User: The target is the putative Se/S carrier protein-like domain-containing protein from Clostridium.

Target sequence: MISVQYYIVTFINTHEAIKAESEAKKVDMKFNVIPTPTQISKSCGISLKVDEENMPKIYELIEADKIVYKNIYYKNENNEIEVIK

Starting nanobody, numbered sequentially: EVQLVESGGGLVEAGGSLRLSCVASGLKPDILLLAWFRQVPGQEREFVSHIGRYRGSTYYADSVKGRFTISRDNAKNAMYLQMNELKPDDTAVYYCAASSIFSRGAVSPSEIDFWGQGTQVTVSS

In silico complex, binder last:
Amino acid sequence: MISVQYYIVTFINTHEAIKAESEAKKVDMKFNVIPTPTQISKSCGISLKVDEENMPKIYELIEADKIVYKNIYYKNENNEIEVIK
Amino acid sequence: EVQLVESGGGLVEAGGSLRLSCVASGLKPDILLLAWFRQVPGQEREFVSHIGRYRGSTYYADSVKGRFTISRDNAKNAMYLQMNELKPDDTAVYYCAASSIFSRGAVSPSEIDFWGQGTQVTVSS
């Protein structure tokens, strides 16, 4: 599957990234674990790639205090990355 | 386009009740918090209560805790503020508000992305 637009959820450290992966699996949402893009600095090297349709599940996990993220970015179809936060 | 429309304001005697409604349209998925603020002329907008967009987590300012109840109906894209045991000090214009920032505590006006036009609540002694 080729998705040219998606969200990137970043983390302060590996522990939070692994916890986020585990929580995302528990709610059966679609996502990928990816290396954090090099354009994004001062972040853990592991991030979650999430399609737009699954972002509400990320937001629900944030409200439930099950995921602690550093930033959320959007990569558009022109490969431009912007901070959503 | 995001629109927040308040209703339900009015004149009520001290000790009475009112229920405010806010109908929201155009909210993007990254809006995480819906809130009520109030404002007395000449003063900054004061935080009243907020509710989480996705799980309904609530928080109240100390001045209204136990008297006001925030709730929402996702099917109607609506948020409500049930105001009981109203006091003259509750007299204000009440605003519906929405934010992309989630908080478990009080929120300042600068953290709000969208505001409604407000509805007047007047509590007579």
């Amino acid at each position: 599957m080729i998705s040219v637009q998606y969200y990137i959820v970043t983390f302060i450290n590996t522990h939070e990234a692994i916890k986020a992966e585990s929580e995302a699996k528990k709610v059966d949402m679609k996502f990928n674990v990816i290396p954090t893009p090099t354009q994004i600095s001062k972040s853990c090297g592991i991030s979650l790639k999430v399609d737009e349709e699954n972002m509400p599940k990320i937001y629900e996990l944030i409200e439930a205090d099950k995921i602690v993220y550093k930033n959320i970015y959007y990569k558009n179809e022109n490969n431009e990355i912007e901070v959503i936060k | 386009e995001v629109q927040l429309v308040e209703s339900g304001g009015g004149l009520v005697e001290a000790g009475g009740s009112l229920r405010l409604s806010c109908v929201a349209s155009g909210l993007k998925p990254d809006i995480l918090l819906l809130a009520w603020f109030r404002q007395v002329p000449g003063q900054e907008r004061e935080f009243v209560s907020h509710i989480g967009r996705y799980r309904g987590s609530t928080y109240y300012a100390d001045s209204v805790k136990g008297r006001f109840t925030i709730s929402r109906d996702n099917a109607k894209n609506a948020m409500y503020l049930q105001m009981n045991e109203l006091k003259p000090d509750d007299t204000a214009v009440y605003y519906c508000a929405a934010s992309s920032i989630f908080s478990r505590g009080a929120v300042s006006p600068s953290e709000i992305d969208f505001w409604g036009q407000g509805t007047q609540v007047t509590v007579s002694s």

Advisor: All structures and binding effects here are computed, and none has been tested experimentally.

User: What happens in round one, with binder Asp30 to Glu, Leu32 to Ile and Gly52 to Arg?

Advisor: The design ranks better and becomes the reference. In CDR1, both new residues keep touching target Tyr59, and the longer Glu30 also reaches target Ile84. In CDR2, Arg52 forms a salt bridge with target Glu63, which glycine only grazed. These gains may outweigh the loop's lost backbone hydrogen bonds to Glu63.

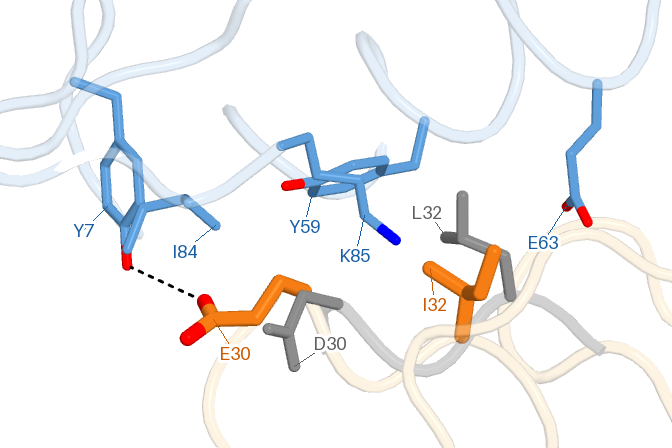
Asp30 to Glu and Leu32 to Ile near target Tyr59 and Ile84, with old side chains gray, new ones orange and target residues blue. In every panel, a dashed line is a polar contact in that particular model; some don't hold up in repeat predictions, and the text doesn't count them.

User: Next, Arg52 to Lys and Phe102 to His?

Advisor: Computed binding goes down. Lys52 touches target Glu63 without the salt bridge. In CDR3, Phe102 lay against target Tyr59, Ile62, Glu63, Tyr69 and Lys85, whereas the smaller, more polar histidine meets only Glu63.

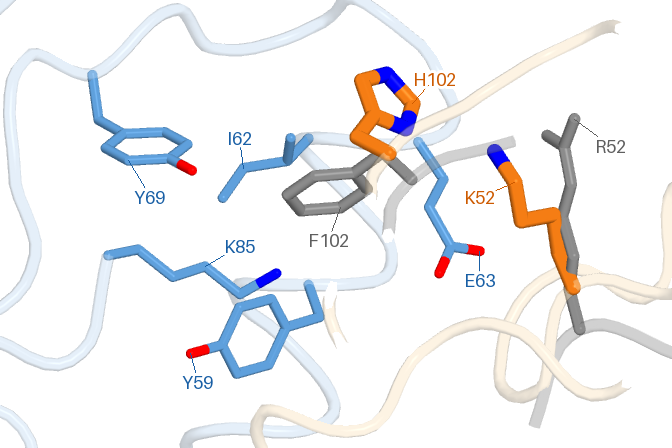
Phe102 to His and Arg52 to Lys near target Glu63 and Tyr69.

User: And Arg55 to Tyr with Ile101 to Ser?

Advisor: This pair outperforms the reference in silico and is carried forward. Tyr55 keeps arginine's contacts with target Glu63 and Ala64 but leaves Glu60. Ile101 hardly reached target Lys85, and serine makes no lasting contact. The contacts don't explain the gain.

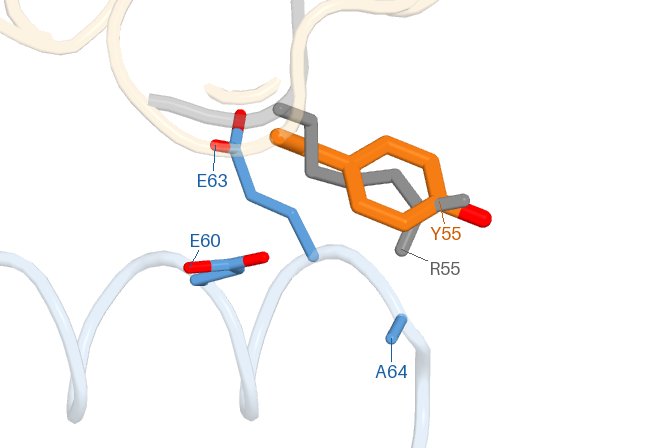
Arg55 to Tyr beside target Glu60, Glu63 and Ala64.

User: What about Arg52 to Lys with Tyr55 to Trp?

Advisor: It ranks far worse, although Lys52 here keeps the salt bridge to target Glu63. The bulkier Trp55 trades target Ala64 for Tyr59 and Glu60, while binder Tyr54 and Pro29 lose contacts, suggesting a shifted fit.

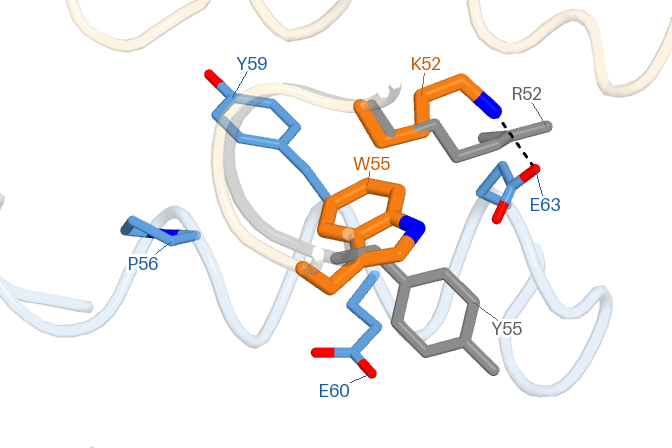
Tyr55 to Trp and Arg52 to Lys near target Tyr59 and Glu63, with the old binder laid onto the new pose.

User: Glu30 to Tyr, Ile32 to Leu and Arg52 to Ser?

Advisor: Together they are predicted to diminish binding sharply. Tyr30 gains a backbone hydrogen bond to target Lys85 but loses glutamate's hydrogen bond to Tyr7 and contact with Tyr59. Leu32 swaps target Glu63 for Lys85, and uncharged Ser52 offers Glu63 a hydrogen bond in place of the salt bridge.

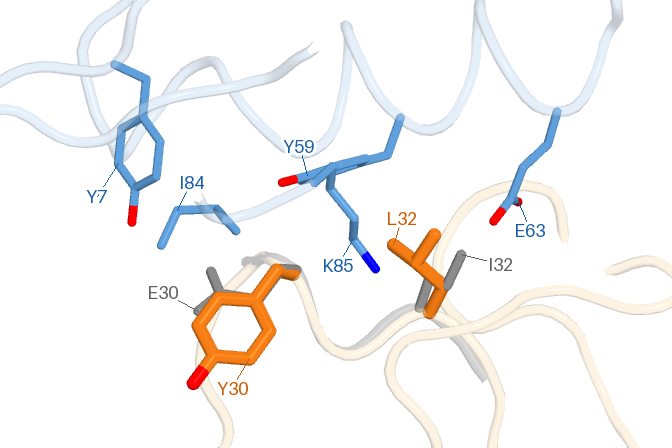
Glu30 to Tyr and Ile32 to Leu near target Tyr7, Tyr59 and Lys85.

User: Suppose Glu30 to Tyr and Ile32 to Leu come with Phe102 to Pro?

Advisor: That variant underperforms badly in silico, with no reliable placement on the target. Proline removes the aromatic ring and constrains the backbone, but the other mutations may share the blame.

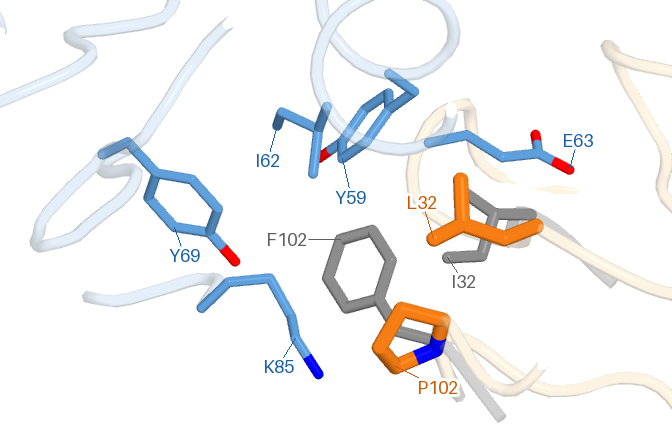
Phe102 to Pro and Ile32 to Leu, with target Tyr59, Ile62 and Tyr69.

User: How about Ile32 to Val and Ser100 to Gly?

Advisor: Computed binding goes up, making this the reference. The shorter Val32 keeps target Tyr59 and lets go of Glu63. Gly100 retains the backbone hydrogen bond to target Lys85, and binder Glu30 gains one too. Smaller side chains may let both loops settle against that target strand.

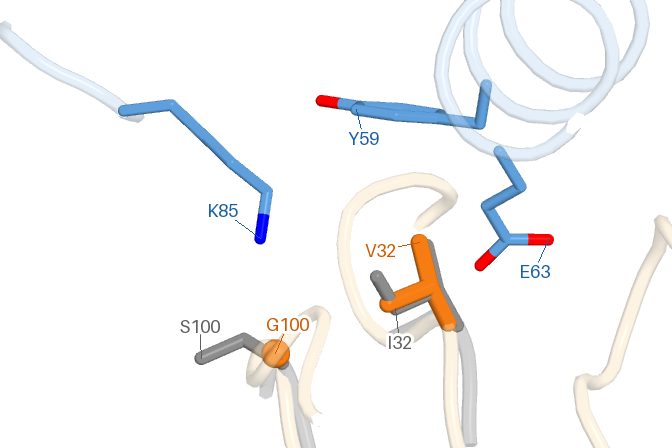
Ile32 to Val and Ser100 to Gly near target Tyr59 and Lys85.

User: Then Tyr55 to Arg with Phe102 to Leu?

Advisor: The pair ranks worse. Arg55 regains target Glu60, but Leu102 loses target Tyr59 and Lys85. Leucine is hydrophobic too, yet may cover this patch less well than a flat ring.

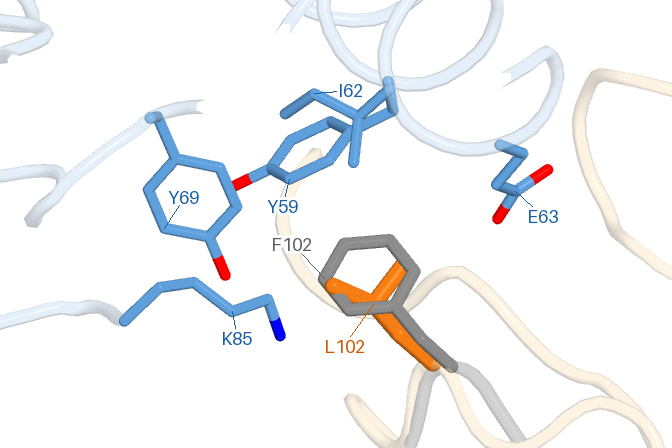
Phe102 to Leu among target Tyr59, Ile62, Tyr69 and Lys85.

User: Glu30 to Leu and Tyr54 to Ser?

Advisor: These are predicted to be very damaging, and the pose becomes uncertain. Serine lacks the ring that rested on the target helix at Pro56, Tyr59 and Glu60, while leucine removes a charge beside target Tyr59 and Ile84. Either could matter.

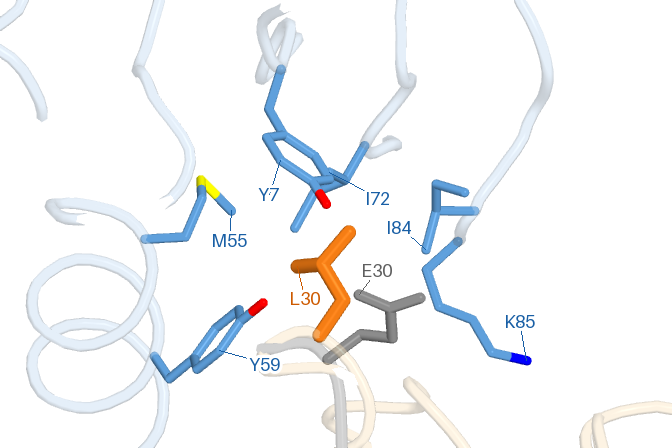
Glu30 to Leu near target Tyr59, Ile84 and Lys85.

User: What do Val32 to Leu, Gly100 to Ser and Phe102 to Leu do?

Advisor: Computed binding drops steeply. Leu32 adds target Lys85, but Leu102 holds only target Glu63. Ser100 keeps its backbone hydrogen bond to Lys85 while binder Glu30 loses its own, perhaps through crowding.

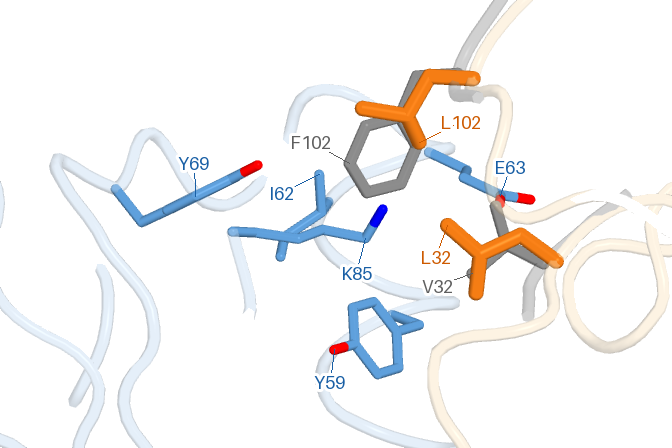
Phe102 to Leu and Val32 to Leu near target Tyr59, Glu63 and Lys85.

User: And Pro29 to Val with Tyr54 to Phe?

Advisor: They are predicted to be tolerated, ranking about level, so the reference stays. Val29 adds target Tyr7 and Pro56 to proline's contacts with target Glu52 and Met55. Phe54 keeps target Pro56 and Tyr59 but loses Glu60, suggesting that the ring matters more than the hydroxyl.

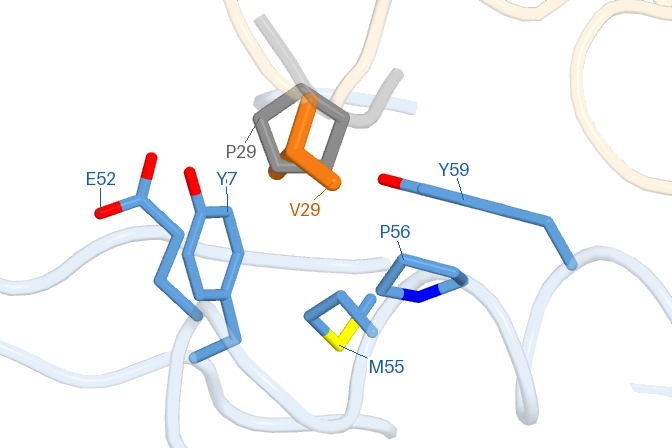
Pro29 to Val near target Tyr7, Glu52, Met55 and Pro56.

User: Pro29 to Ser, Gly100 to Ala and Phe102 to Leu?

Advisor: This set underperforms in silico. Ser29 hydrogen-bonds to target Glu52 but gives up the hydrophobic contact with Met55. Ala100 preserves the backbone bond to target Lys85, while Leu102 retains only target Glu63 and Tyr69.

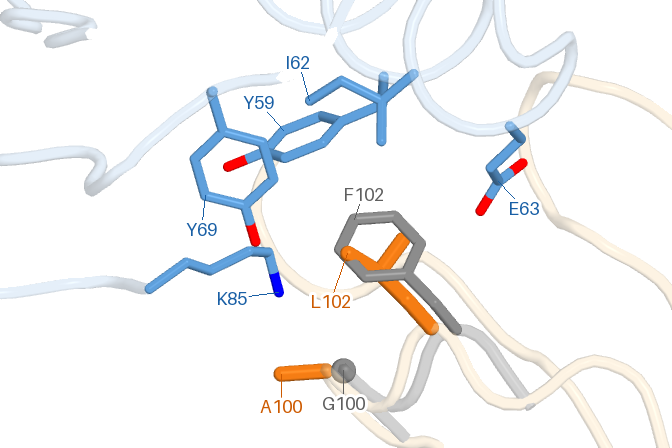
Phe102 to Leu and Gly100 to Ala near target Tyr69 and Lys85.

User: What if Tyr54 to Lys accompanies Phe102 to Leu?

Advisor: The design ranks far worse and has no dependable pose. Both positions lose rings that touched target Tyr59, and a flexible, charged lysine is probably a poor substitute there.

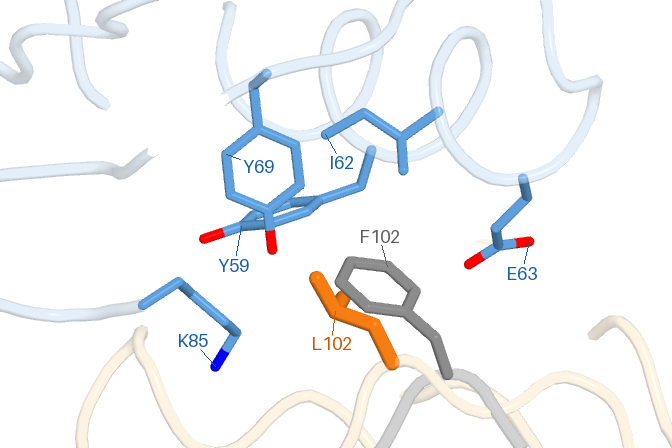
Phe102 to Leu, with target Tyr59, Ile62 and Tyr69.

User: Glu30 to Val and Phe102 to Ile?

Advisor: Predicted binding falls a long way. Val30 touches target Ile84 and Lys85 but loses Tyr59 and the backbone hydrogen bond. Ile102 reaches only target Tyr69, so these short, branched side chains seem to leave the helix poorly covered.

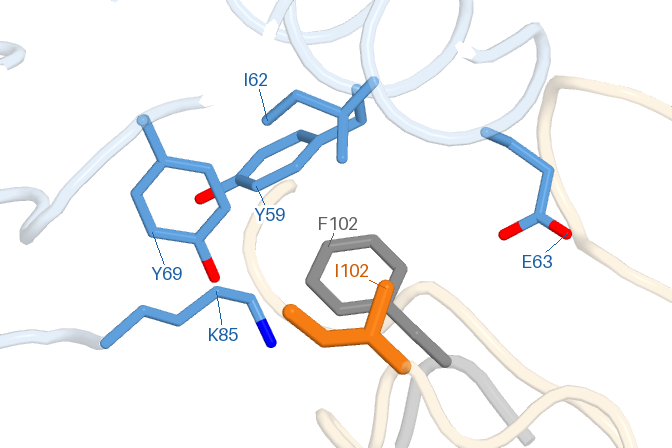
Phe102 to Ile near target Tyr59, Ile62 and Tyr69.

User: How does Val32 to Leu fare with Phe102 to Leu?

Advisor: It ranks worse. Again Leu32 adds target Lys85 and Leu102 keeps only target Glu63. The earlier variant that also carried Ser100 fell further, which points to a benefit from Gly100, at least in this combination.

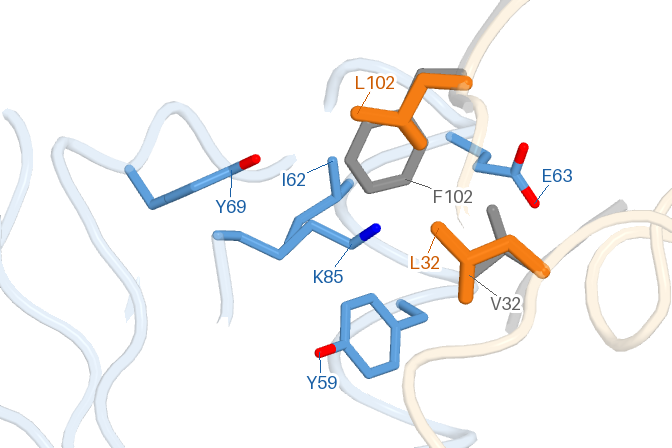
Phe102 to Leu and Val32 to Leu beside target Tyr59 and Glu63.

User: Pro29 to Gly, Arg52 to Leu and Tyr54 to Phe?

Advisor: The variant greatly underperforms in silico, and its placement is unresolved. Phe54 appeared tolerated earlier, so likelier causes are glycine removing the side chain that met target Met55, or leucine removing the positive charge beside target Glu63.

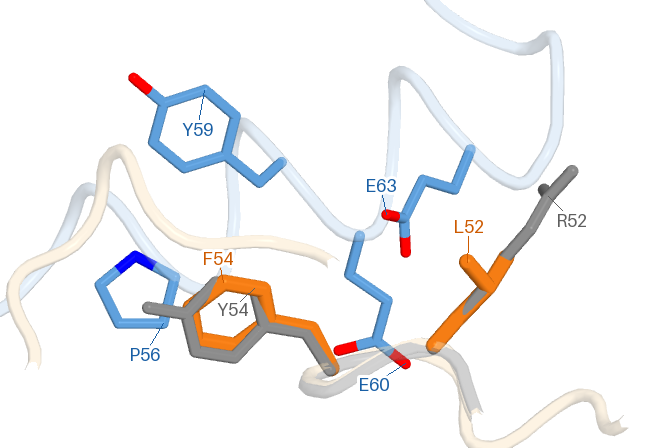
Tyr54 to Phe and Arg52 to Leu near target Tyr59 and Glu63, with the variant laid onto the earlier design's pose.

User: And Val32 to His, Phe102 to Ser and Arg104 to Leu?

Advisor: They are predicted to be severely damaging, with no trustworthy pose. Polar residues replace hydrophobic ones that touched target Tyr59. Leucine also cannot reproduce Arg104's salt bridge to target Asp65 or its hydrogen bond to the Glu63 backbone.

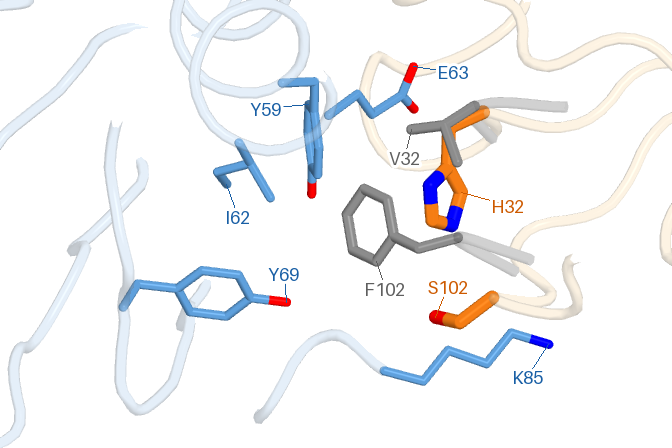
Phe102 to Ser and Val32 to His, with target Tyr59, Ile62 and Tyr69.

User: Which design is best overall, and what does this target want?

Advisor: The reference from round seven ranks far better than the start and has a confidently predicted interface. It carries Glu30, Val32, Arg52, Tyr55, Gly100 and Ser101.

Final sequence: EVQLVESGGGLVEAGGSLRLSCVASGLKPEIVLLAWFRQVPGQEREFVSHIRRYYGSTYYADSVKGRFTISRDNAKNAMYLQMNELKPDDTAVYYCAASGSFSRGAVSPSEIDFWGQGTQVTVSS

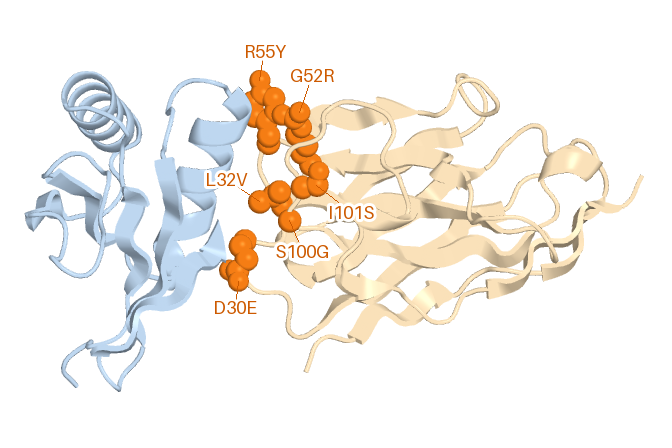
The final complex, with the target pale blue, the binder pale orange and side chains that differ from the start as orange spheres.

The predictions favor aromatic rings around target Tyr59: binder Phe102 extending toward Ile62, Tyr69 and Lys85, and tyrosine or phenylalanine at binder position 54 over Pro56. Near acidic target Glu63 and Asp65, they favor binder Arg52 and Arg104, with Tyr55 against Ala64. Binder Glu30 and Gly100 supply backbone hydrogen bonds to target Lys85, compact Val32 suits Tyr59, and proline or valine at binder position 29 covers target Met55.

Variants that replace Phe102, Glu30 or Arg52, remove the ring at 54, or enlarge 32 or 100 from their final size rank worse, so these are changes to avoid. Because mutations always come in groups, each preference remains an inference.